# Swapping side chains on a minibinder against YsnE

The target was the bacterial putative N-acetyltransferase YsnE.

Target sequence: MKILQDDLSSEATIALIRAHVMDLAGHSPEESCHALDLDALRAPGVTFWSVWESDTIAGCGALKALDDTHAEIKSMRTAATHLRRGVAAKLLDHIIVEARARGFKRLSLETGPHDIFAPARSLYARFGFETCPPFGSYQEDPYSVFMTRALDGPDYSAPSKSSCRQAS

Starting minibinder: MSREERARRRARRMARRYRRAVRRGEDPFEAYARLVLEMDLEEVLAFNDELLRSASGEERELLEKMFELYDHQM

Predicted starting complex, target first:
Amino acid sequence: MKILQDDLSSEATIALIRAHVMDLAGHSPEESCHALDLDALRAPGVTFWSVWESDTIAGCGALKALDDTHAEIKSMRTAATHLRRGVAAKLLDHIIVEARARGFKRLSLETGPHDIFAPARSLYARFGFETCPPFGSYQEDPYSVFMTRALDGPDYSAPSKSSCRQAS
Amino acid sequence: MSREERARRRARRMARRYRRAVRRGEDPFEAYARLVLEMDLEEVLAFNDELLRSASGEERELLEKMFELYDHQM
Repeated sequence: MKILQDDLSSEATIALIRAHVMDLAGHSPEESCHALDLDALRAPGVTFWSVWESDTIAGCGALKALDDTHAEIKSMRTAATHLRRGVAAKLLDHIIVEARARGFKRLSLETGPHDIFAPARSLYARFGFETCPPFGSYQEDPYSVFMTRALDGPDYSAPSKSSCRQAS
Repeated sequence: MSREERARRRARRMARRYRRAVRRGEDPFEAYARLVLEMDLEEVLAFNDELLRSASGEERELLEKMFELYDHQM
């Protein structure tokens, strides 16, 4: 498995993002859909990663700087062929480590209240995210759930990482 | 030893680590996530199979939820 910063030039990467945007559009009114398109993912202040098993894309995710201390996680998606392997957990752990290394103090995200988003809400909760009011330019929206966590407190990146280090 | 055989051997060790952690009172979801983060994707598949091999009906349901929790398309 490889996690790469990705310039969105490969057909596999582009196809996965388009599938993500299309699926989200099917579950929200247009005004409530906040998925980034390819141009937005290429913008300054956005870092995009892809996850690969050999030459097959397994997943993707992005980090968007909101300011010097606050960043947003966006475009998290596991490829259908790579479900049940913890790809999202591995990438989220990587993004949290990277956000800390860059000096961010807070990570936030937007997801949805519908049952189809329940796995995502549960994943983020296991990584220490809690529901919060809208952040940045977001507004209250019945189709949105906002979640946030601090980065300068206890490490929630992997529920047991700190205990493993202490046990060595 | 083949790549598949090495992955299966590691999966058995990791399954024993998971079982031990849960017997000592660690939350199953936390133990699973911690061990998954140590493994490559092929090894996680072998690990999931090994956990299911010895699972009861109730434990099987919990494992299936854990396998789905740490990935999503939405």

Nothing here was measured in a lab; the structures and binding effects are all computational predictions.

## Step 1: M39E/Q73L

Both swaps fell in binder loops. M39 hydrogen-bonded through its backbone to the target's K90, while Q73 did the same with R77 and rested against A80 and L83. It seemed that M39E/Q73L, placed in the starting design, was very unfavorable to predicted binding.

The variant had no reliable bound arrangement, so neither swap could be singled out. The starting design remained the incumbent, the best design so far.

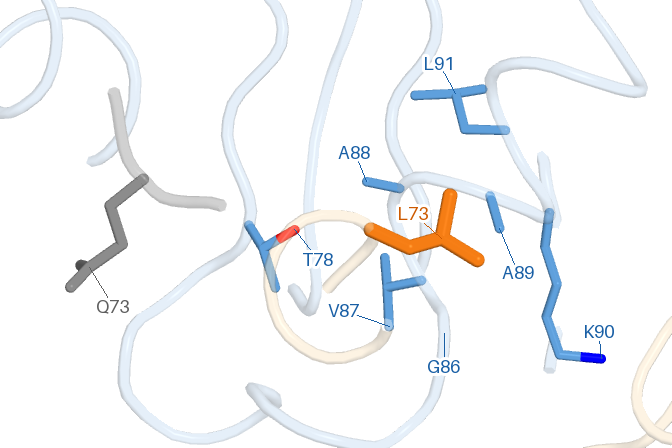
Q73L overlaid on the earlier pose near target T78, V87 and A88, with the old side chain gray, the new one orange and target residues blue. Only one of the repeated predictions is pictured each time, with dashes for its possible hydrogen bonds; some don't hold up in repeat predictions, and the text doesn't count them.

## Step 2: E30Y/D40V

The binder's E30, on helix 2, formed a salt bridge with target R126 and touched P159. Its loop residue D40 hydrogen-bonded to the backbone of target M1. Honestly, the mutant looked like a big step backward in the prediction, and it was dropped.

It could not be placed on the target with confidence. Removing both carboxylates may have cost polar contacts that helped orient the binder.

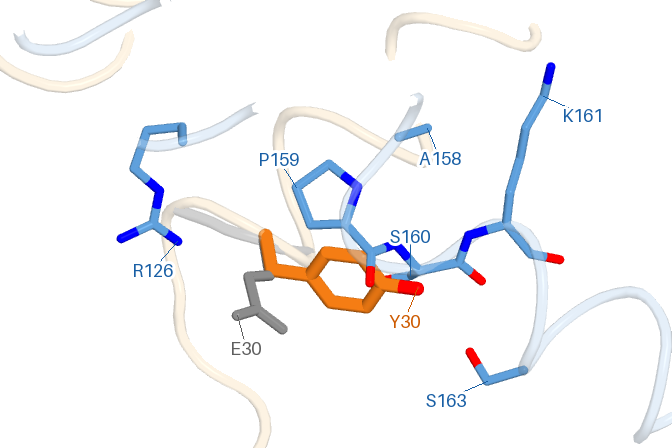
E30Y laid onto the earlier pose beside target R126 and P159.

## Step 3: D27Q/L41A/L69K

Binder D27 paired with target R126, L41 nestled among target M1, E53, R85, V87 and K90, and L69 leaned on target S122. So here was the deal with this variant: it was predicted to bind far worse, and the incumbent stayed.

No trustworthy complex emerged. Losing a salt bridge, shrinking a well-surrounded leucine and adding positive charge near an arginine-bearing helix were all plausible causes.

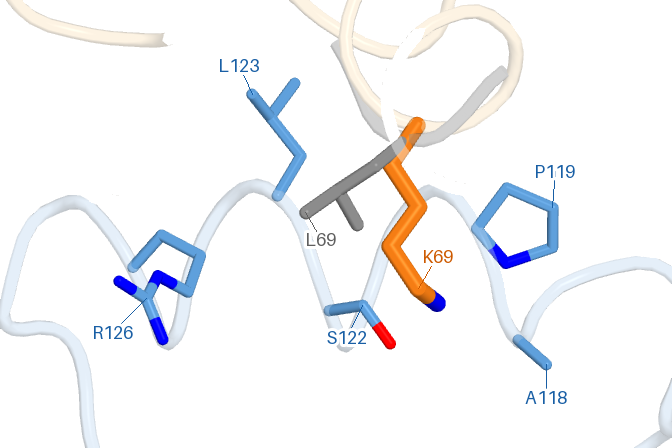
L69K superimposed on the earlier pose near target S122, L123 and R126.

## Step 4: V36L/L37K/L69K

On the binder's helix 2, V36 made a backbone hydrogen bond to target K90, and L37 lay against K90 and A158. On helix 4, L69 touched target S122. As a variant of the incumbent, V36L/L37K/L69K was a much weaker predicted binder and was discarded.

Its position on the target was unresolved. Repulsion between the new lysines and the target's basic residues was one possible explanation.

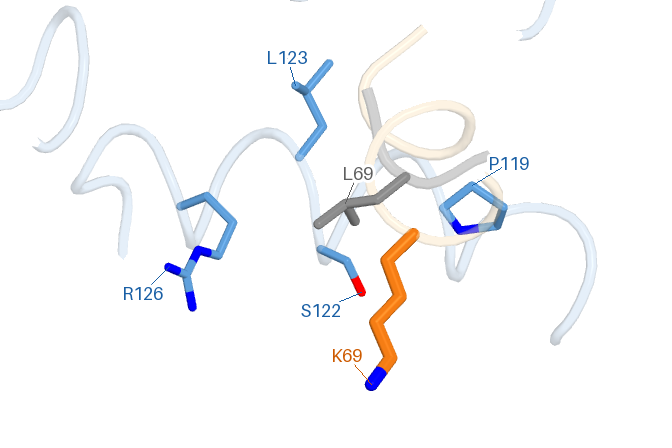
L69K on the earlier pose, with target P119, S122, L123 and R126.

## Step 5: E30K/L69K/D71K

Binder E30 paired with target R126, and L69 met S122. The binder's D71 hydrogen-bonded to target T78 and to the backbone from R84 through A88. Placed in the incumbent, these lysines seemed highly unfavorable to modelled binding, and none was kept.

There were no dependable new contacts to inspect. Aspartate suits the exposed backbone NH groups at the start of a helix, such as the target helix beginning at V87, and lysine probably could not fill that role.

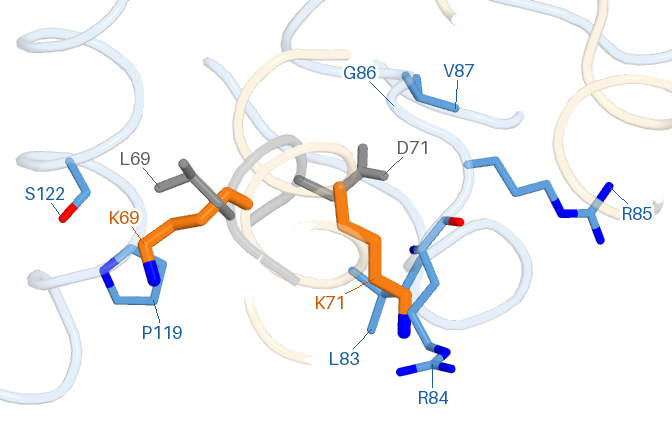
D71K and L69K overlaid on the earlier pose near target R84, G86 and S122.

## Step 6: E26R/Q73P

The binder's E26 sat in a loop with no lasting target contact. Its Q73 touched target A80 and L83 and made a backbone hydrogen bond to R77. Honestly, this mutant looked like a large improvement in predicted binding, and it became the incumbent.

R26 still had no steady partner, while P73 kept the bond to target R77 and now met P119. Next door, binder H72 gained a hydrogen bond to the target's M76 backbone and contact with R77, although binder D71 lost its side-chain bond to T78. Proline restricts the backbone and may have held the tail in a useful shape, but the charge reversal at position 26 could also have contributed.

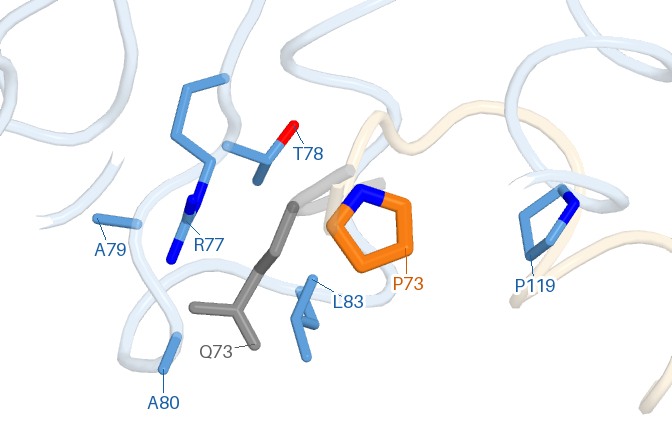
Q73P among target R77, A80, L83 and P119.

## Step 7: E30L/L37W

In the new incumbent, E30 only grazed target S160, while L37 rested on target K90 and D93. Here was the deal with E30L/L37W: its computed binding was far worse, so it was set aside.

The prediction settled on no clear binding mode. Tryptophan may have been too bulky for the leucine's space, or losing an acid may have hurt on this basic surface.

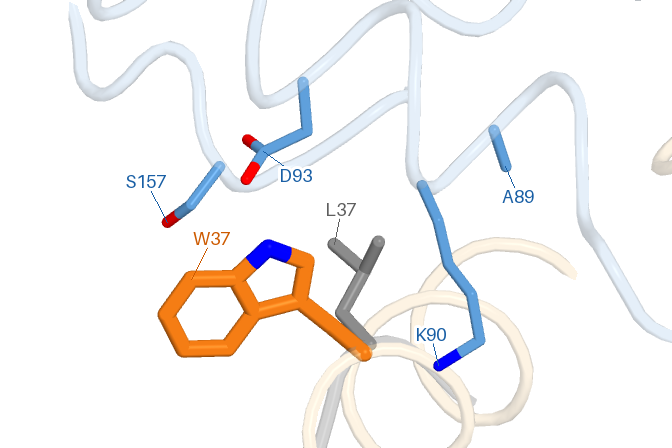
L37W laid onto the earlier pose by target A89, K90 and D93.

## Step 8: M39L/H72R/M74Q

Binder M39 bonded to target K90 through its backbone. In the tail, H72 hydrogen-bonded to target M76, T78 and Y124 and touched R77, A120 and L123, while M74 met target D23, I116 and F117. This variant of the incumbent was predicted to be a much weaker binder and was not retained.

L39 preserved the K90 bond, but R72 merely skimmed the target, and binder P73 lost its bond to R77. Q74 touched target F117 and made a backbone bond to Y124. Disruption of the network around the histidine was a likely cost, though no swap was tested alone.

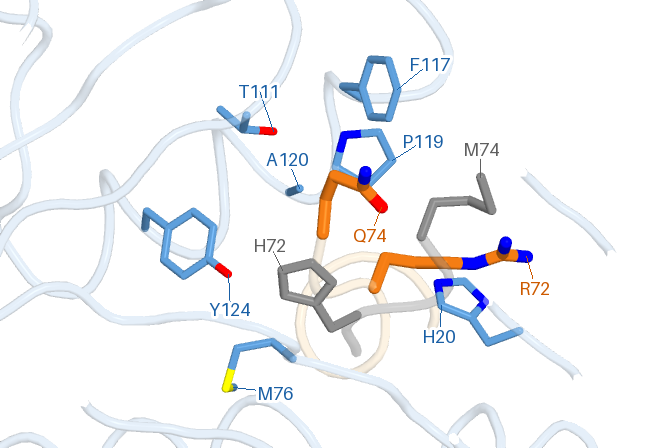
H72R and M74Q with target M76, F117, A120 and Y124.

## Step 9: F29W/F67S

Each of these binder phenylalanines lay against a target arginine, F29 on R126 and F67 on R84. It seemed that F29W/F67S was strongly unfavorable to predicted binding, leaving the incumbent in place.

No convincing placement was found. Aromatic rings pair well with arginine's flat, charged end, so serine probably gave up a useful contact, and the larger tryptophan may have fitted poorly.

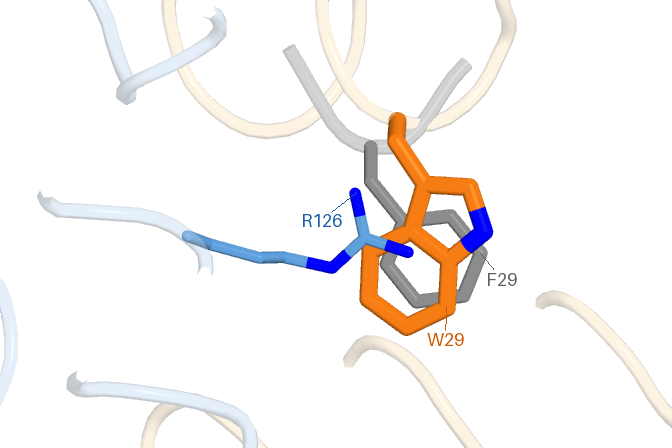
F29W beside target R126.

## Step 10: E30D/V44T/L45Y

Binder E30 brushed target S160, and V44 and L45, on helix 3, both leaned on target R85. Honestly, the mutant looked like an improvement in modelled binding, and all three swaps were carried forward.

D30 formed a salt bridge with target R126. T44 kept its R85 contact and added a hydrogen bond to target K90, while Y45 spread across R84 and R85. Threonine offers a hydroxyl in a valine-sized shape, and tyrosine offers arginines a broad ring. Together the gains apparently outweighed losing the links from binder D40 to target M1 and from binder E68 to target R84.

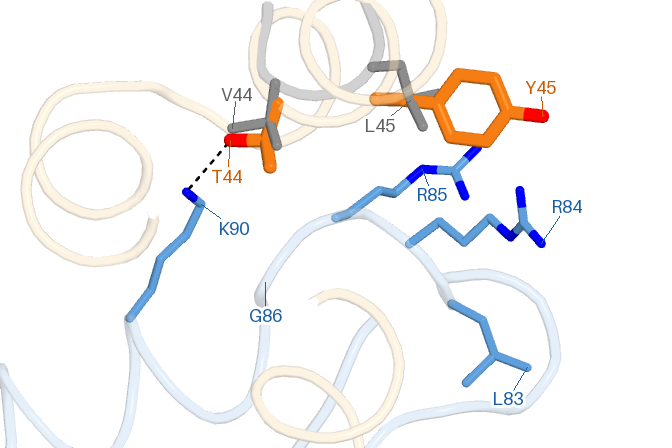
V44T and L45Y with target R84, R85 and K90.

## Step 11: V36A/L37V/E42D

The binder's V36 backbone bonded to target K90, L37 covered target A89, K90 and D93, and E42 hardly reached target E53. The deal with this variant was that it was expected to bind far worse, and it was dropped.

The binder shifted: A36 now made its backbone bond to target R126, V37 only grazed S122 and R126, and D42 had no stable contact. Binder T44 also lost its K90 bond. The smaller side chains on helix 2 may have been unable to hold it in position.

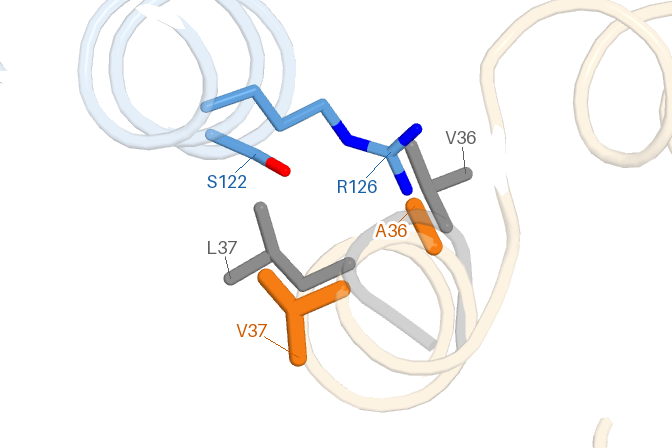
L37V and V36A near target S122 and R126, with the old binder laid onto the new pose.

## Step 12: R34Y/E42M

Both binder residues made only glancing contacts, R34 with target S160 and E42 with target E53. As a variant of the incumbent, R34Y/E42M was a far weaker binder by prediction and was rejected.

Y34 reached target S163 and C164, and M42 made a backbone bond to E53. Elsewhere, however, binder Y70 and P73 lost their backbone bonds to target A88 and Y124, respectively. New contacts at the rim may have come at the expense of more valuable central ones.

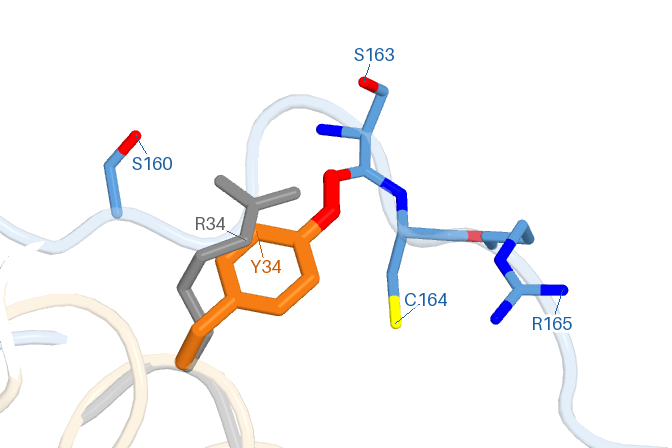
R34Y alongside target S160, S163 and C164.

## Step 13: M39L/H72R

Binder M39 still bonded to target K90, while H72 by now made just a backbone-to-backbone hydrogen bond with target A120. It seemed that M39L/H72R was inconsequential for predicted binding, so the incumbent stood.

L39 kept the K90 bond, which needed only its backbone, and R72 rested on target P119. It was tempting to blame M74Q for step 8, but the incumbent had changed in between, and the histidine may simply have had less to lose here.

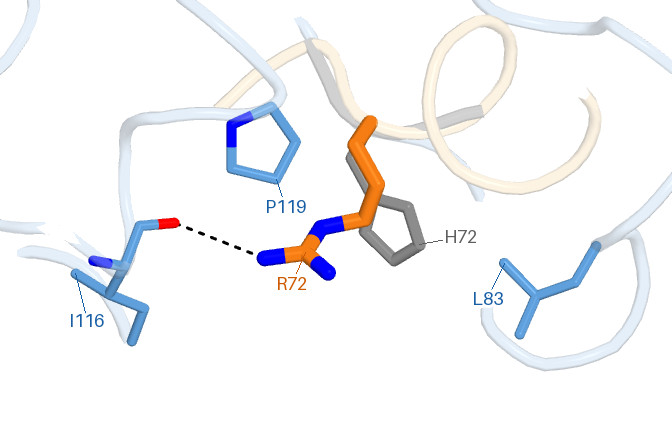
H72R near target L83, I116 and P119.

## Step 14: L69Q/Y70L/H72I

Binder L69 sat on target S122 and L123. Its neighbor Y70 lay against target A89, L123 and F127 and shared backbone bonds with A88 and A89, while H72 bonded to target A120. Honestly, the computed result looked like a major step backward, and the swaps were discarded.

The bound geometry was too uncertain to read. A polar residue at 69 and the loss of the ring at 70 plausibly weakened the cover over the target's hydrophobic patch.

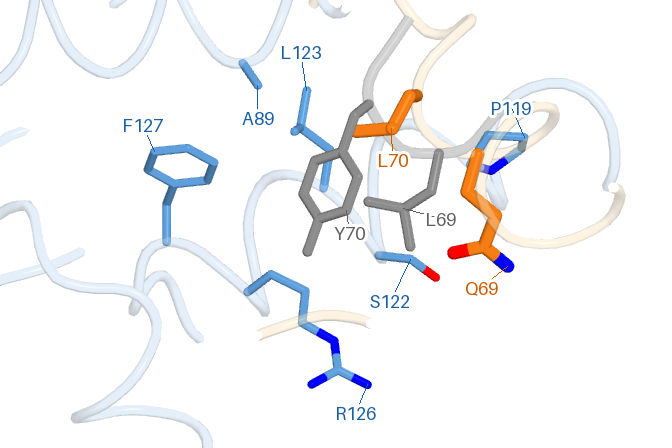
Y70L and L69Q superimposed on the earlier pose near target A89, L123 and F127.

## Step 15: A33V/L69V/M74Q

Binder A33 had no persistent contact, L69 touched target S122 and L123, and M74 now lay against target H20 and L24. So here was the deal with this variant: it was predicted to bind better, and it became the incumbent.

V33 reached target F127, V69 kept the leucine's partners, and Q74 retained H20. Binder Y70 also gained contact with target R126. The extra hydrophobic bulk at 33 may have filled a gap, although the improvement could only be assigned to the swaps as a group.

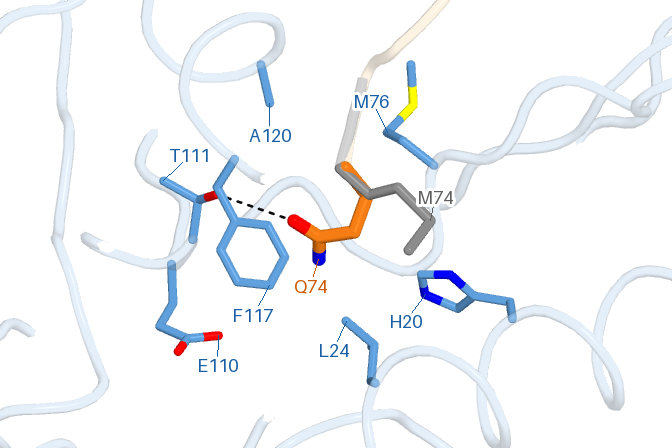
M74Q with target H20, L24 and F117.

## Step 16: V33F/T44W/Y45Q

Binder V33 touched target F127, T44 met R85 and hydrogen-bonded to K90, and Y45 covered R84 and R85. As a variant of the incumbent, this one was a much weaker modelled binder and was not adopted.

It lacked a credible docked structure. Large rings at 33 and 44 may have crowded the interface, and the swaps also removed the threonine hydroxyl and the tyrosine ring.

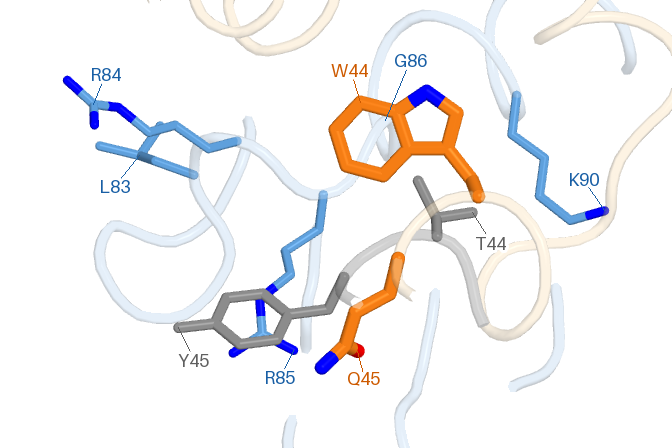
T44W and Y45Q by target R84, R85 and K90.

## Step 17: Y45R/V69K/D71L

Binder Y45 lay on target R84 and R85, and V69 on S122 and L123. The binder's D71 touched target L83 and hydrogen-bonded to T78 and the backbone of R84 and G86. In the incumbent, these swaps seemed very unfavorable to predicted binding, and they were dropped.

No reliable complex was obtained. Leucine's side chain could not accept the aspartate's hydrogen bonds, and the added positive charges were probably unwelcome near the target's arginines.

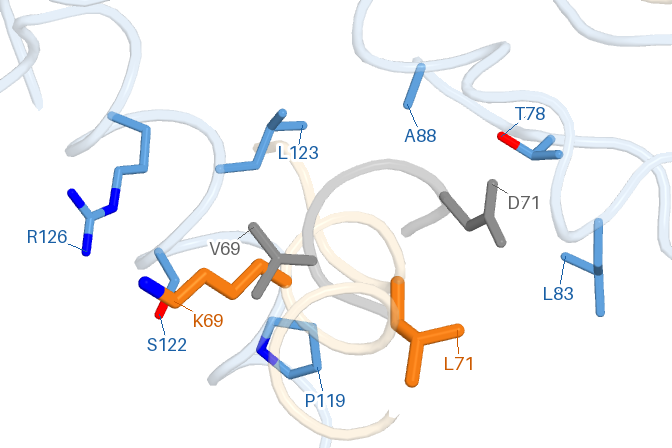
D71L and V69K overlaid on the earlier pose near target T78, L83, S122 and L123.

## The combined swaps: E26R/E30D/A33V/V44T/L45Y/L69V/Q73P/M74Q

The best design was the incumbent from step 15, which also carried the swaps from steps 6 and 10. It was predicted to bind far better than the start, with a confidently modelled interface.

Final sequence: MSREERARRRARRMARRYRRAVRRGRDPFDAYVRLVLEMDLEETYAFNDELLRSASGEERELLEKMFEVYDHPQ

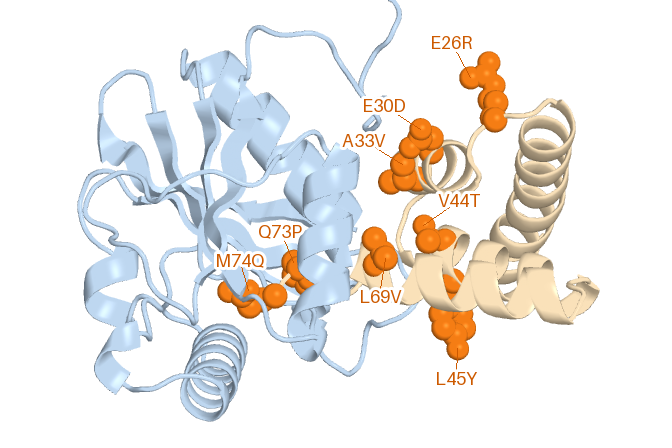
The whole final complex, with the target pale blue, the binder pale orange and side chains that differ from the start as orange spheres.

## What YsnE wanted from a binder

The predictions favored acids and aromatic rings facing the target's arginines. Binder D27, D30 and F29 gathered around target R126, while Y45 covered R84 and R85 and F67 met R84. Target K90 was held by backbone bonds from binder positions 36 and 39, leucines at 37 and 41, and a small hydroxyl-bearing side chain at 44.

Around target L123 and F127, the favored design used compact hydrophobic residues at binder positions 33 and 69 and tyrosine at 70. It also kept aspartate at 71 to bond with the target's backbone, and proline at 73, which may have steadied the tail. Positions 39, 72 and 74 tolerated change in some settings.

The predictions disfavored variants that put positive charge at binder positions 37, 45, 69 or 71, shrank the leucines at 37 or 41, added bulky rings at 33, 37 or 44, or removed the rings at 67 or 70. Because every swap came with others, these preferences were inferred from combinations, and none was established for a position on its own.